The target is an acetyltransferase (GNAT) family protein from Streptomycetaceae.

Target sequence: MSDSSPTPEPRISVLPHPAEAERISVCIDGREVGHLLLYYMTNDQHSEPCTFCEDWFVEEQYRKQGIGELLAREAIRKSREHGCYKVIANSRFGRDHVHRLLEACGYTKHGYEFRVDAGPAAP

Starting minibinder sequence: MEVIAVEERGRYVVVVREVDPETGLGEAEVRSRRSGRTASIQFRLNSPNFEATYEENVARLIRLIEFAERLARAR

Modelled complex:
Amino acid sequence: MSDSSPTPEPRISVLPHPAEAERISVCIDGREVGHLLLYYMTNDQHSEPCTFCEDWFVEEQYRKQGIGELLAREAIRKSREHGCYKVIANSRFGRDHVHRLLEACGYTKHGYEFRVDAGPAAP
Amino acid sequence: MEVIAVEERGRYVVVVREVDPETGLGEAEVRSRRSGRTASIQFRLNSPNFEATYEENVARLIRLIEFAERLARAR
Repeated sequence: MSDSSPTPEPRISVLPHPAEAERISVCIDGREVGHLLLYYMTNDQHSEPCTFCEDWFVEEQYRKQGIGELLAREAIRKSREHGCYKVIANSRFGRDHVHRLLEACGYTKHGYEFRVDAGPAAP
Repeated sequence: MEVIAVEERGRYVVVVREVDPETGLGEAEVRSRRSGRTASIQFRLNSPNFEATYEENVARLIRLIEFAERLARAR
């Protein structure tokens, strides 16, 4: 048997990968005025999960009144309680007050976020 | 939700409620006796840093109530 043909194509598999999520909610008079979603994700390089912060929201009239800082600090506390090794929060360029708020809470600038829109092609 | 603690702080009352006993999730609510306004946040009751977290959250909730009171007066 002298014929050894290489396999011409790699296989691609797409499998589900689990994640958990929690919502932090701040209320005034029983009505939510700010929230943050925490997604707890895993990877093969660490035994501990990490947290990704999403959907930051503070009602306009309550902005700059400490709700953002409260949410950012609670994200760290809940992440530690969940056993996470890091917490990721993204903020666009030019949002200096958000950047200062995050740094005051113990976050550090770590890298760039890159984005591509995934919706239907636009003209 | 079951009340598990009540603490008075001057003109404020702090109520801690158990939201989900299986996960240890609770809620801290601060109420102003003067205005009746409240502010609340959920946090973990079974955290090893419970006392520090509680104190920071209460202080921030009080400041939020004071802001809401100022906002109402400015209308």

All structures and changes in binding here are computed, not measured in the lab.

## Candidate 1: A39->L + L61->I

The starting design is the first parent, the best design so far. Its strand residue A39 grazes target C27 and I28, while helix residue L61 has no steady contact. Is any binding penalty predicted from A39->L + L61->I?

Yes, a penalty, and no reliable pose emerges. Either swap could be responsible, so the parent stays.

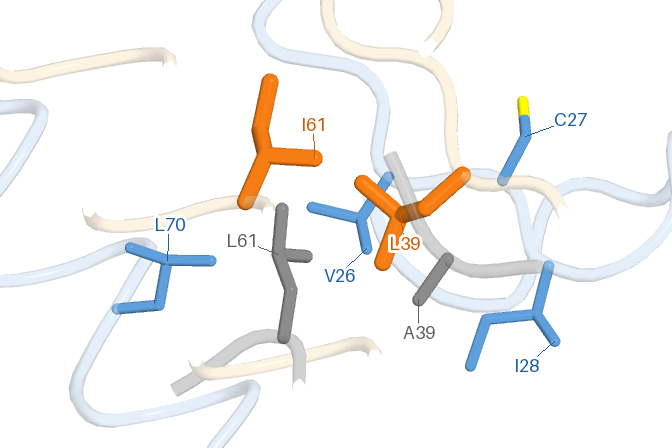
A39->L + L61->I near target V26, C27, I28 and L70, with old side chains gray, new ones orange and target residues blue. In every panel, a dashed line is a polar contact in that particular model; the text follows the consensus of the predictions, so the two can differ.

## Candidate 2: A39->M + F67->N

Binder A39 brushes target C27 and I28, and helix residue F67 rests against target Q61, Y62 and Q65. After A39->M + F67->N, is the binder predicted to attach better?

No, less well, and its placement is uncertain. Crowding at 39 or loss of the aromatic ring could explain this. Neither swap is kept.

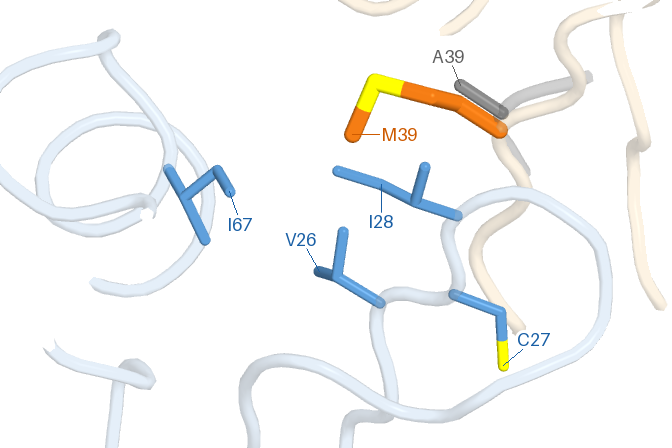
A39->M with target V26, C27, I28 and I67.

## Candidate 3: R44->K

Binder strand residue R44 forms salt bridges with target E22 and E81 but sits near positively charged K78. Does R44->K cost any predicted binding?

No, binding holds, and the parent stays. Lysine loses both bridges and remains near K78, suggesting that the bridges contribute little overall.

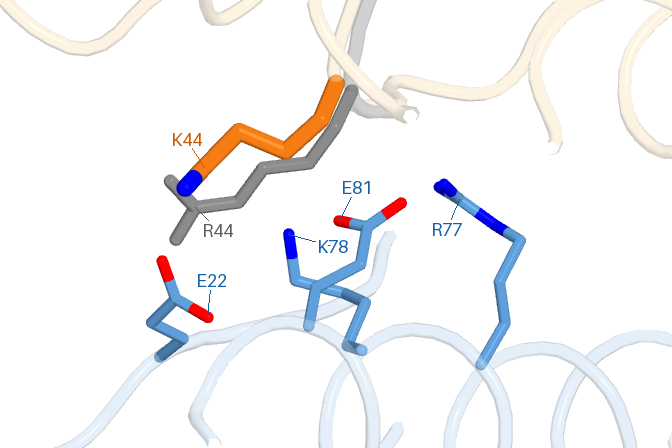
R44->K with target E22, R77, K78 and E81.

## Candidate 4: E56->S

Binder helix residue E56 makes a salt bridge with target R77. Is predicted binding preserved with E56->S?

Yes, essentially, and the parent stays. Serine has no steady target contact, so this bridge also seems dispensable.

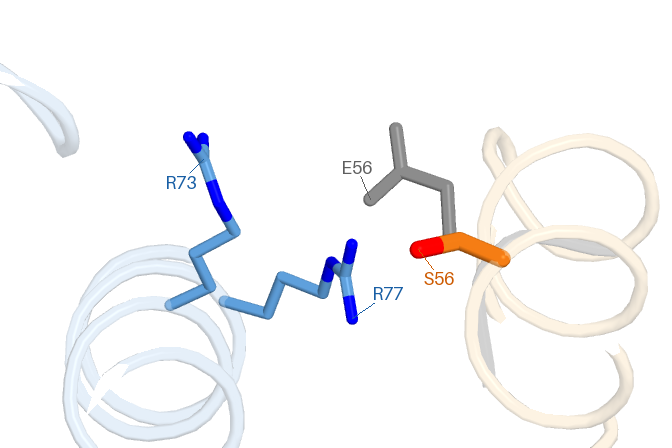
E56->S with target R73 and R77.

## Candidate 5: R44->S

Binder R44 still pairs with target E22 and E81, close to K78. What does R44->S do to predicted binding?

It strengthens binding, and this becomes the parent. S44 hydrogen-bonds to target E81 and, through its backbone, to E74. Binder Q42 gains backbone pairing with target S25, although binder N57 and F67 each lose a contact. Unlike arginine or lysine, small neutral serine avoids repelling K78, which may let the strand settle closer.

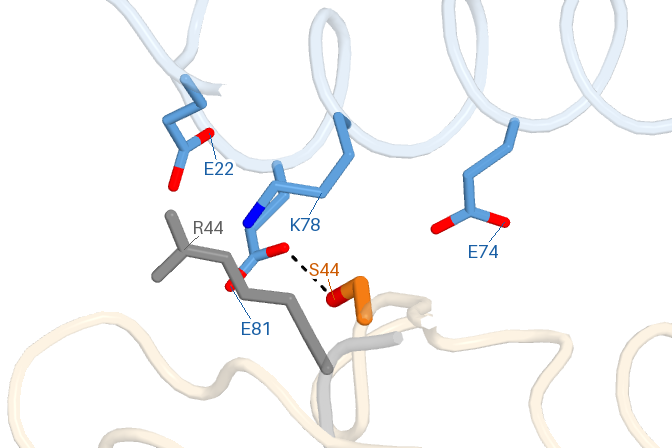
R44->S with target E22, E74, K78 and E81.

## Candidate 6: T53->Q

Binder helix residue T53 lies against target R77 and hydrogen-bonds to it. Is there a predicted penalty from T53->Q?

None, and no bonus either, so threonine stays. Glutamine still leans on R77 but bonds to target E74 instead, apparently an even trade.

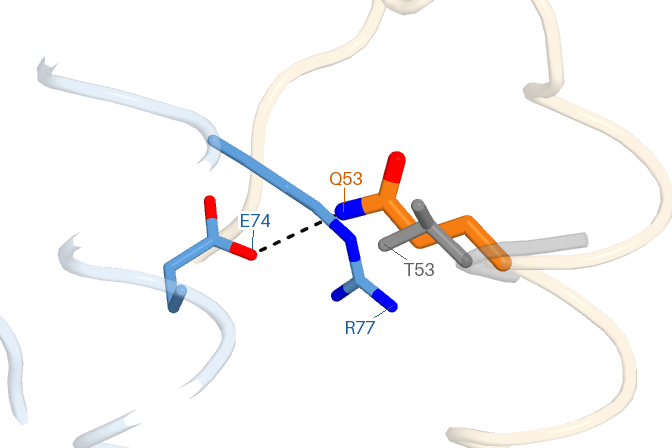
T53->Q with target E74 and R77.

## Candidate 7: F43->Y + L71->D

Binder strand residue F43 just reaches target E74, and helix residue L71 packs against target Q61 and Y62. Is attachment expected to improve after F43->Y + L71->D?

No, it weakens, and both swaps are dropped. Y43 touches E74 as lightly as before, while D71 loses Y62 and only skims Q61. Replacing hydrophobic packing with a charge is a plausible cause, but the swaps are not separated.

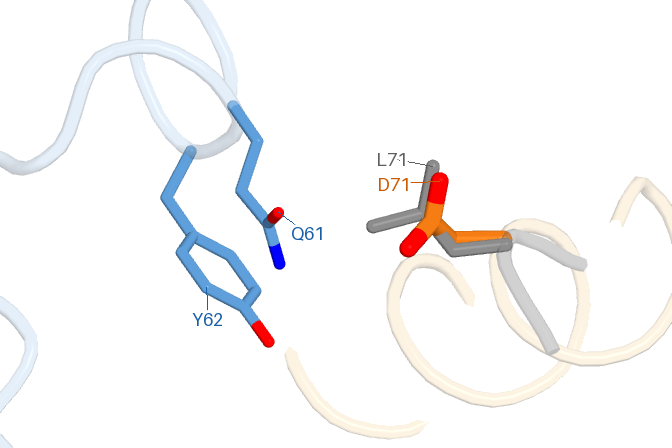
L71->D with target Q61 and Y62.

## Candidate 8: V15->T

Binder V15, on another strand, has no steady target contact. Does V15->T cost anything in modelled binding?

No cost, and the parent stays. Threonine makes no lasting contact either, and its similar branched shape probably suits the strand.

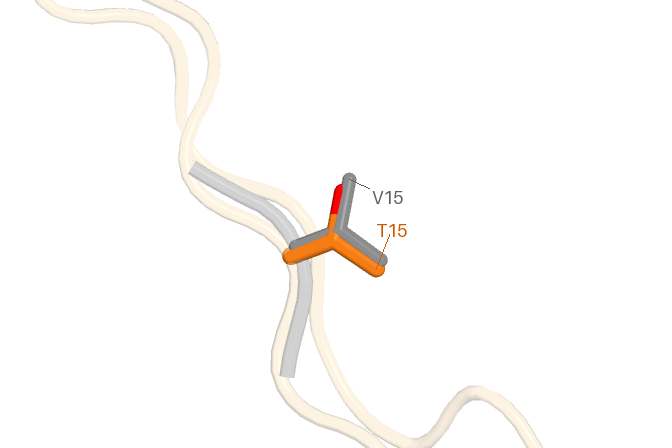
V15->T, with no target residue close enough to draw.

## Candidate 9: I41->F

Binder strand residue I41 packs against target V26 and L70. Does the I41->F variant preserve predicted binding?

Yes, essentially unchanged, so isoleucine stays. The ring keeps both contacts and adds target I24 and E74. This largely hydrophobic patch seems to accept extra bulk without rewarding it.

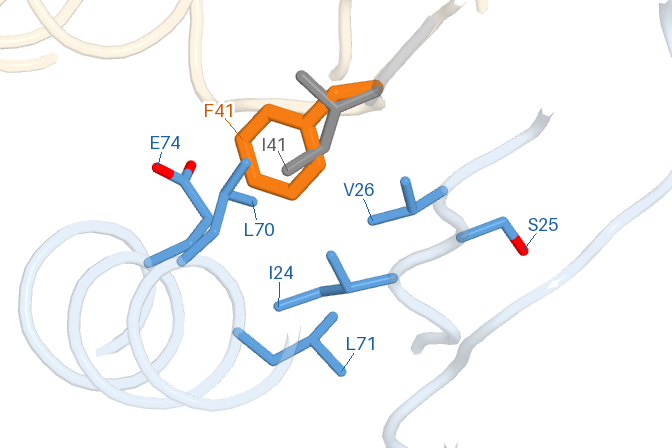
I41->F with target I24, S25, V26, L70, L71 and E74.

## Candidate 10: N49->D + F67->Y

Binder loop residue N49 has no steady contact, and F67 rests on target Y62 and Q65. What is N49->D + F67->Y predicted to do to binding?

It strengthens binding, and both swaps enter the parent. Y67 keeps the ring's packing and adds a hydrogen bond to the target's Q61 backbone. D49 brings a negative charge just within reach of target R77. Either or both could account for the gain.

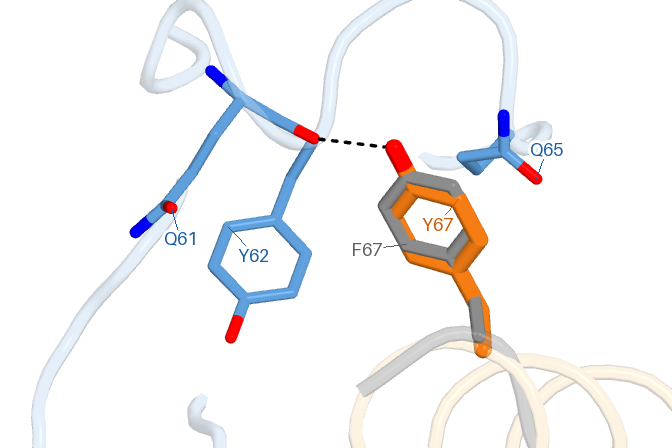
F67->Y with target Q61, Y62 and Q65.

## Candidate 11: R60->E

Binder helix residue R60 forms a salt bridge with target E69 and lies against L70. Any computed binding penalty from R60->E?

None, nor any bonus, and arginine stays. Glutamate loses the bridge but still rests on L70, so the charge here appears to matter little.

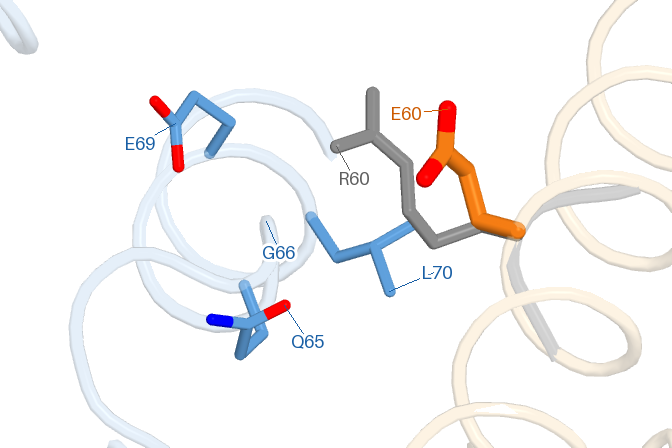
R60->E with target Q65, G66, E69 and L70.

## Candidate 12: A39->I

Binder A39 makes only glancing contact with target C27 and I28. Should we expect better attachment after A39->I?

No, far poorer attachment, so alanine stays. Isoleucine packs against target V26 and I28, and other contacts shift: binder D49 gains a salt bridge with target R80, while binder E56 loses one with R73. The new contacts do not explain the drop, but bulk here may strain the fit between the strands.

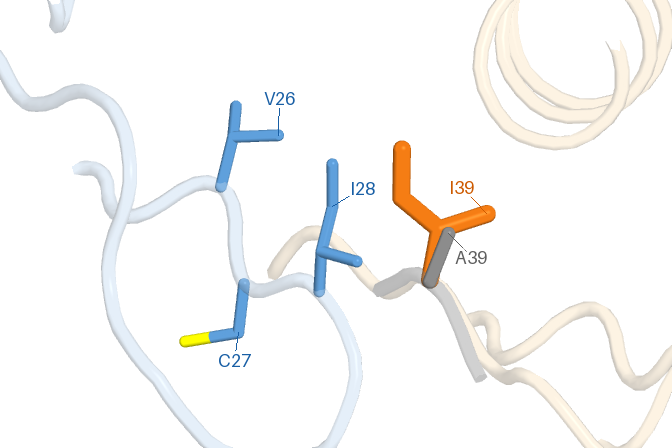
A39->I with target V26, C27 and I28.

## Candidate 13: L64->F

Binder helix residue L64 nestles against target Q65 and I67. Does L64->F cost predicted binding?

Yes, binding is lost, and leucine stays. The ring reaches target V26, G66, I67 and L70, while binder F43 loses its packing against target E74. A larger side chain may push the binder out of its preferred seat.

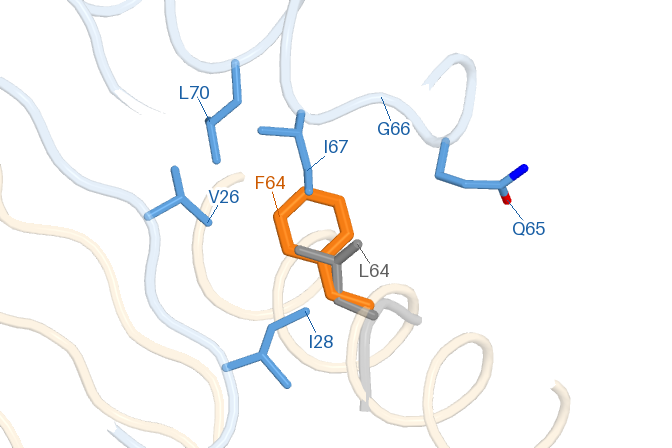
L64->F with target V26, I28, Q65, G66, I67 and L70.

## Candidate 14: L64->K

The parent's L64 again starts against target Q65 and I67. Is modelled binding preserved with L64->K?

No, it is greatly reduced, with no dependable pose, and the swap is dropped. A charge is probably costly beside hydrophobic I67. Together with phenylalanine, this suggests that the site selects for both size and nonpolar character.

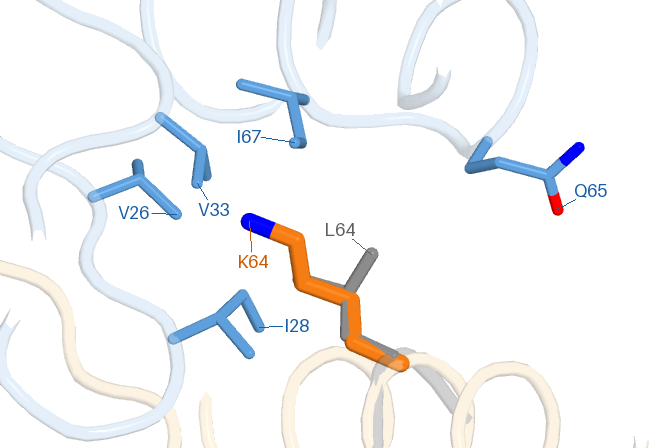
L64->K, overlaid on the parent's pose, with target V26, I28, V33, Q65 and I67.

## Candidate 15: A39->L

Binder A39 sits lightly beside target C27 and I28. What does A39->L alone do to predicted binding?

It weakens binding sharply and leaves the pose unresolved, so alanine stays. Leucine could therefore explain candidate 1 by itself, though that had a different parent. Every candidate enlarging position 39 fares worse, which points to a shortage of room.

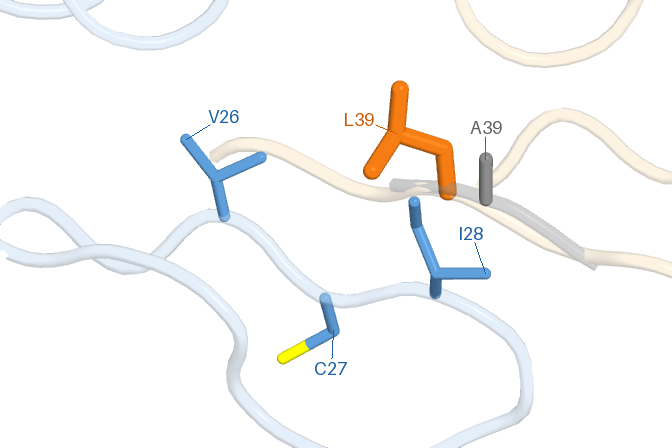
A39->L with target V26, C27 and I28.

## Candidate 16: T23->V + R37->Q

Binder loop residue T23 hydrogen-bonds to target E22 and, through its backbone, to K78. Binder strand residue R37 forms a salt bridge with target D29. Is a penalty predicted from T23->V + R37->Q?

Yes, and the parent stays. V23 loses both bonds and only brushes target K78 and E81, while Q37 keeps a neutral hydrogen bond to D29. The missing hydroxyl, the missing charge or both may be responsible.

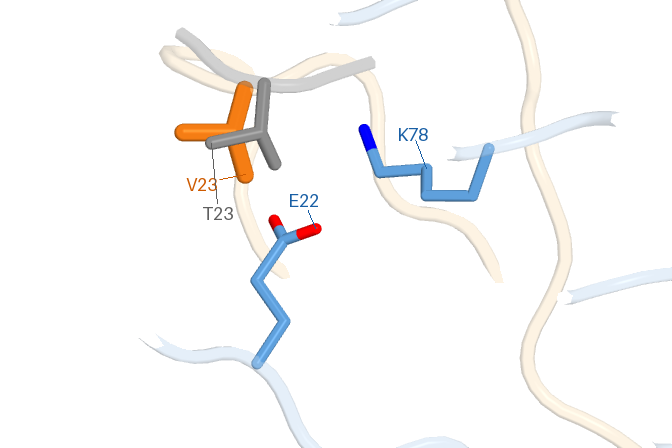
T23->V with target E22 and K78.

## Candidate 17: S40->I

Binder strand residue S40 pairs backbone to backbone with target C27. Is the binder expected to attach better after S40->I?

No, less well, so serine stays. The backbone bond survives, and the contacts offer no explanation. A bulky nonpolar group may simply suit this position poorly.

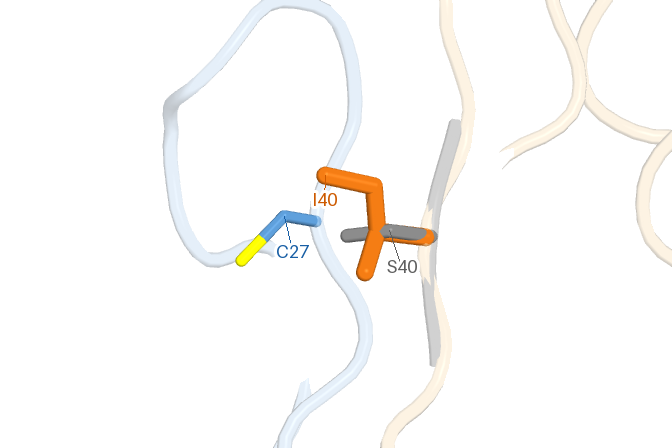
S40->I with target C27.

## Candidate 18: L61->A

Binder helix residue L61 makes no steady contact with the target. Does L61->A cost us any predicted binding?

No, it brings a large gain, and the swap is kept. Alanine has no steady contact either. Binder Q42 now packs against target S25, while binder E56 and R60 lose their salt bridges to target R73 and E69. These changes hardly explain the gain, though a smaller side chain might let the binder's helix and sheet settle differently.

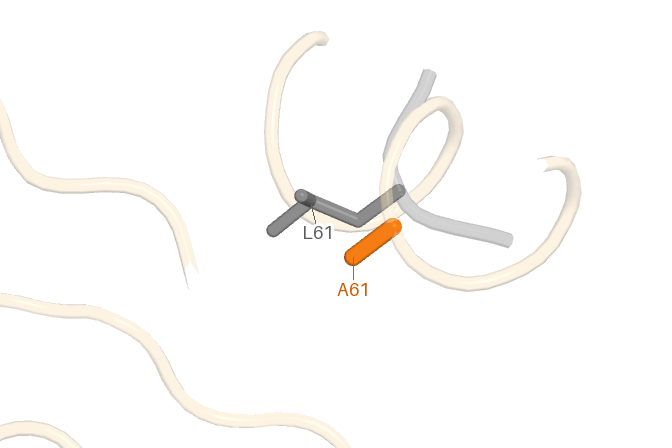
L61->A, with no target residue near enough to show.

## What the predictions favor

Candidate 18 is the best overall, carrying R44->S + N49->D + L61->A + F67->Y. It has a confidently modelled interface and is predicted to bind far better than the start.

Final sequence: MEVIAVEERGRYVVVVREVDPETGLGEAEVRSRRSGRTASIQFSLNSPDFEATYEENVARAIRLIEYAERLARAR

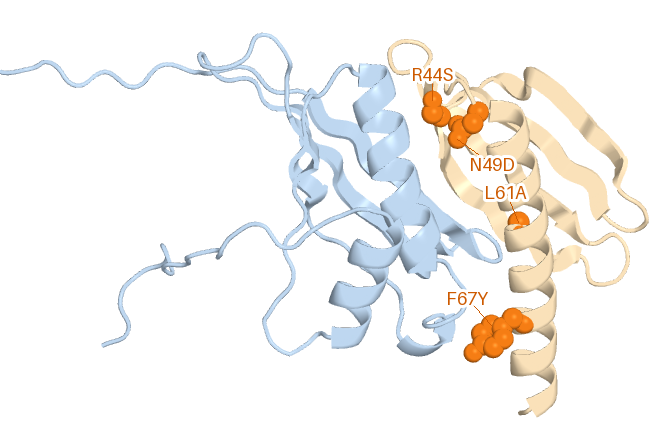
The whole final complex, with the target pale blue, the binder pale orange and side chains that differ from the start as orange spheres.

The predictions favor a binder strand that pairs with the target's strand, with binder T38, S40 and Q42 meeting the backbone of target D29, C27 and S25. Along it, they prefer alanine at 39, serine over isoleucine at 40, and a hydrophobic residue at 41 against target V26 and L70. Position 44 does best with small, neutral serine beside target E74, K78 and E81.

On the binder's helix, they favor alanine at 61 and leucine at 64, against target I28 and I67. Other preferences rest on paired swaps and are less certain: Y67 and L71 against target Y62, D49 pairing with target R77, T23 bonding to target E22, and R37 bridging to target D29.

Binder positions 53, 56 and 60 tolerate the polar swaps tried. The changes to avoid are added bulk at 39 or 40, phenylalanine or lysine at 64, and a long positive side chain at 44. Extra contacts alone do not promise better predicted binding.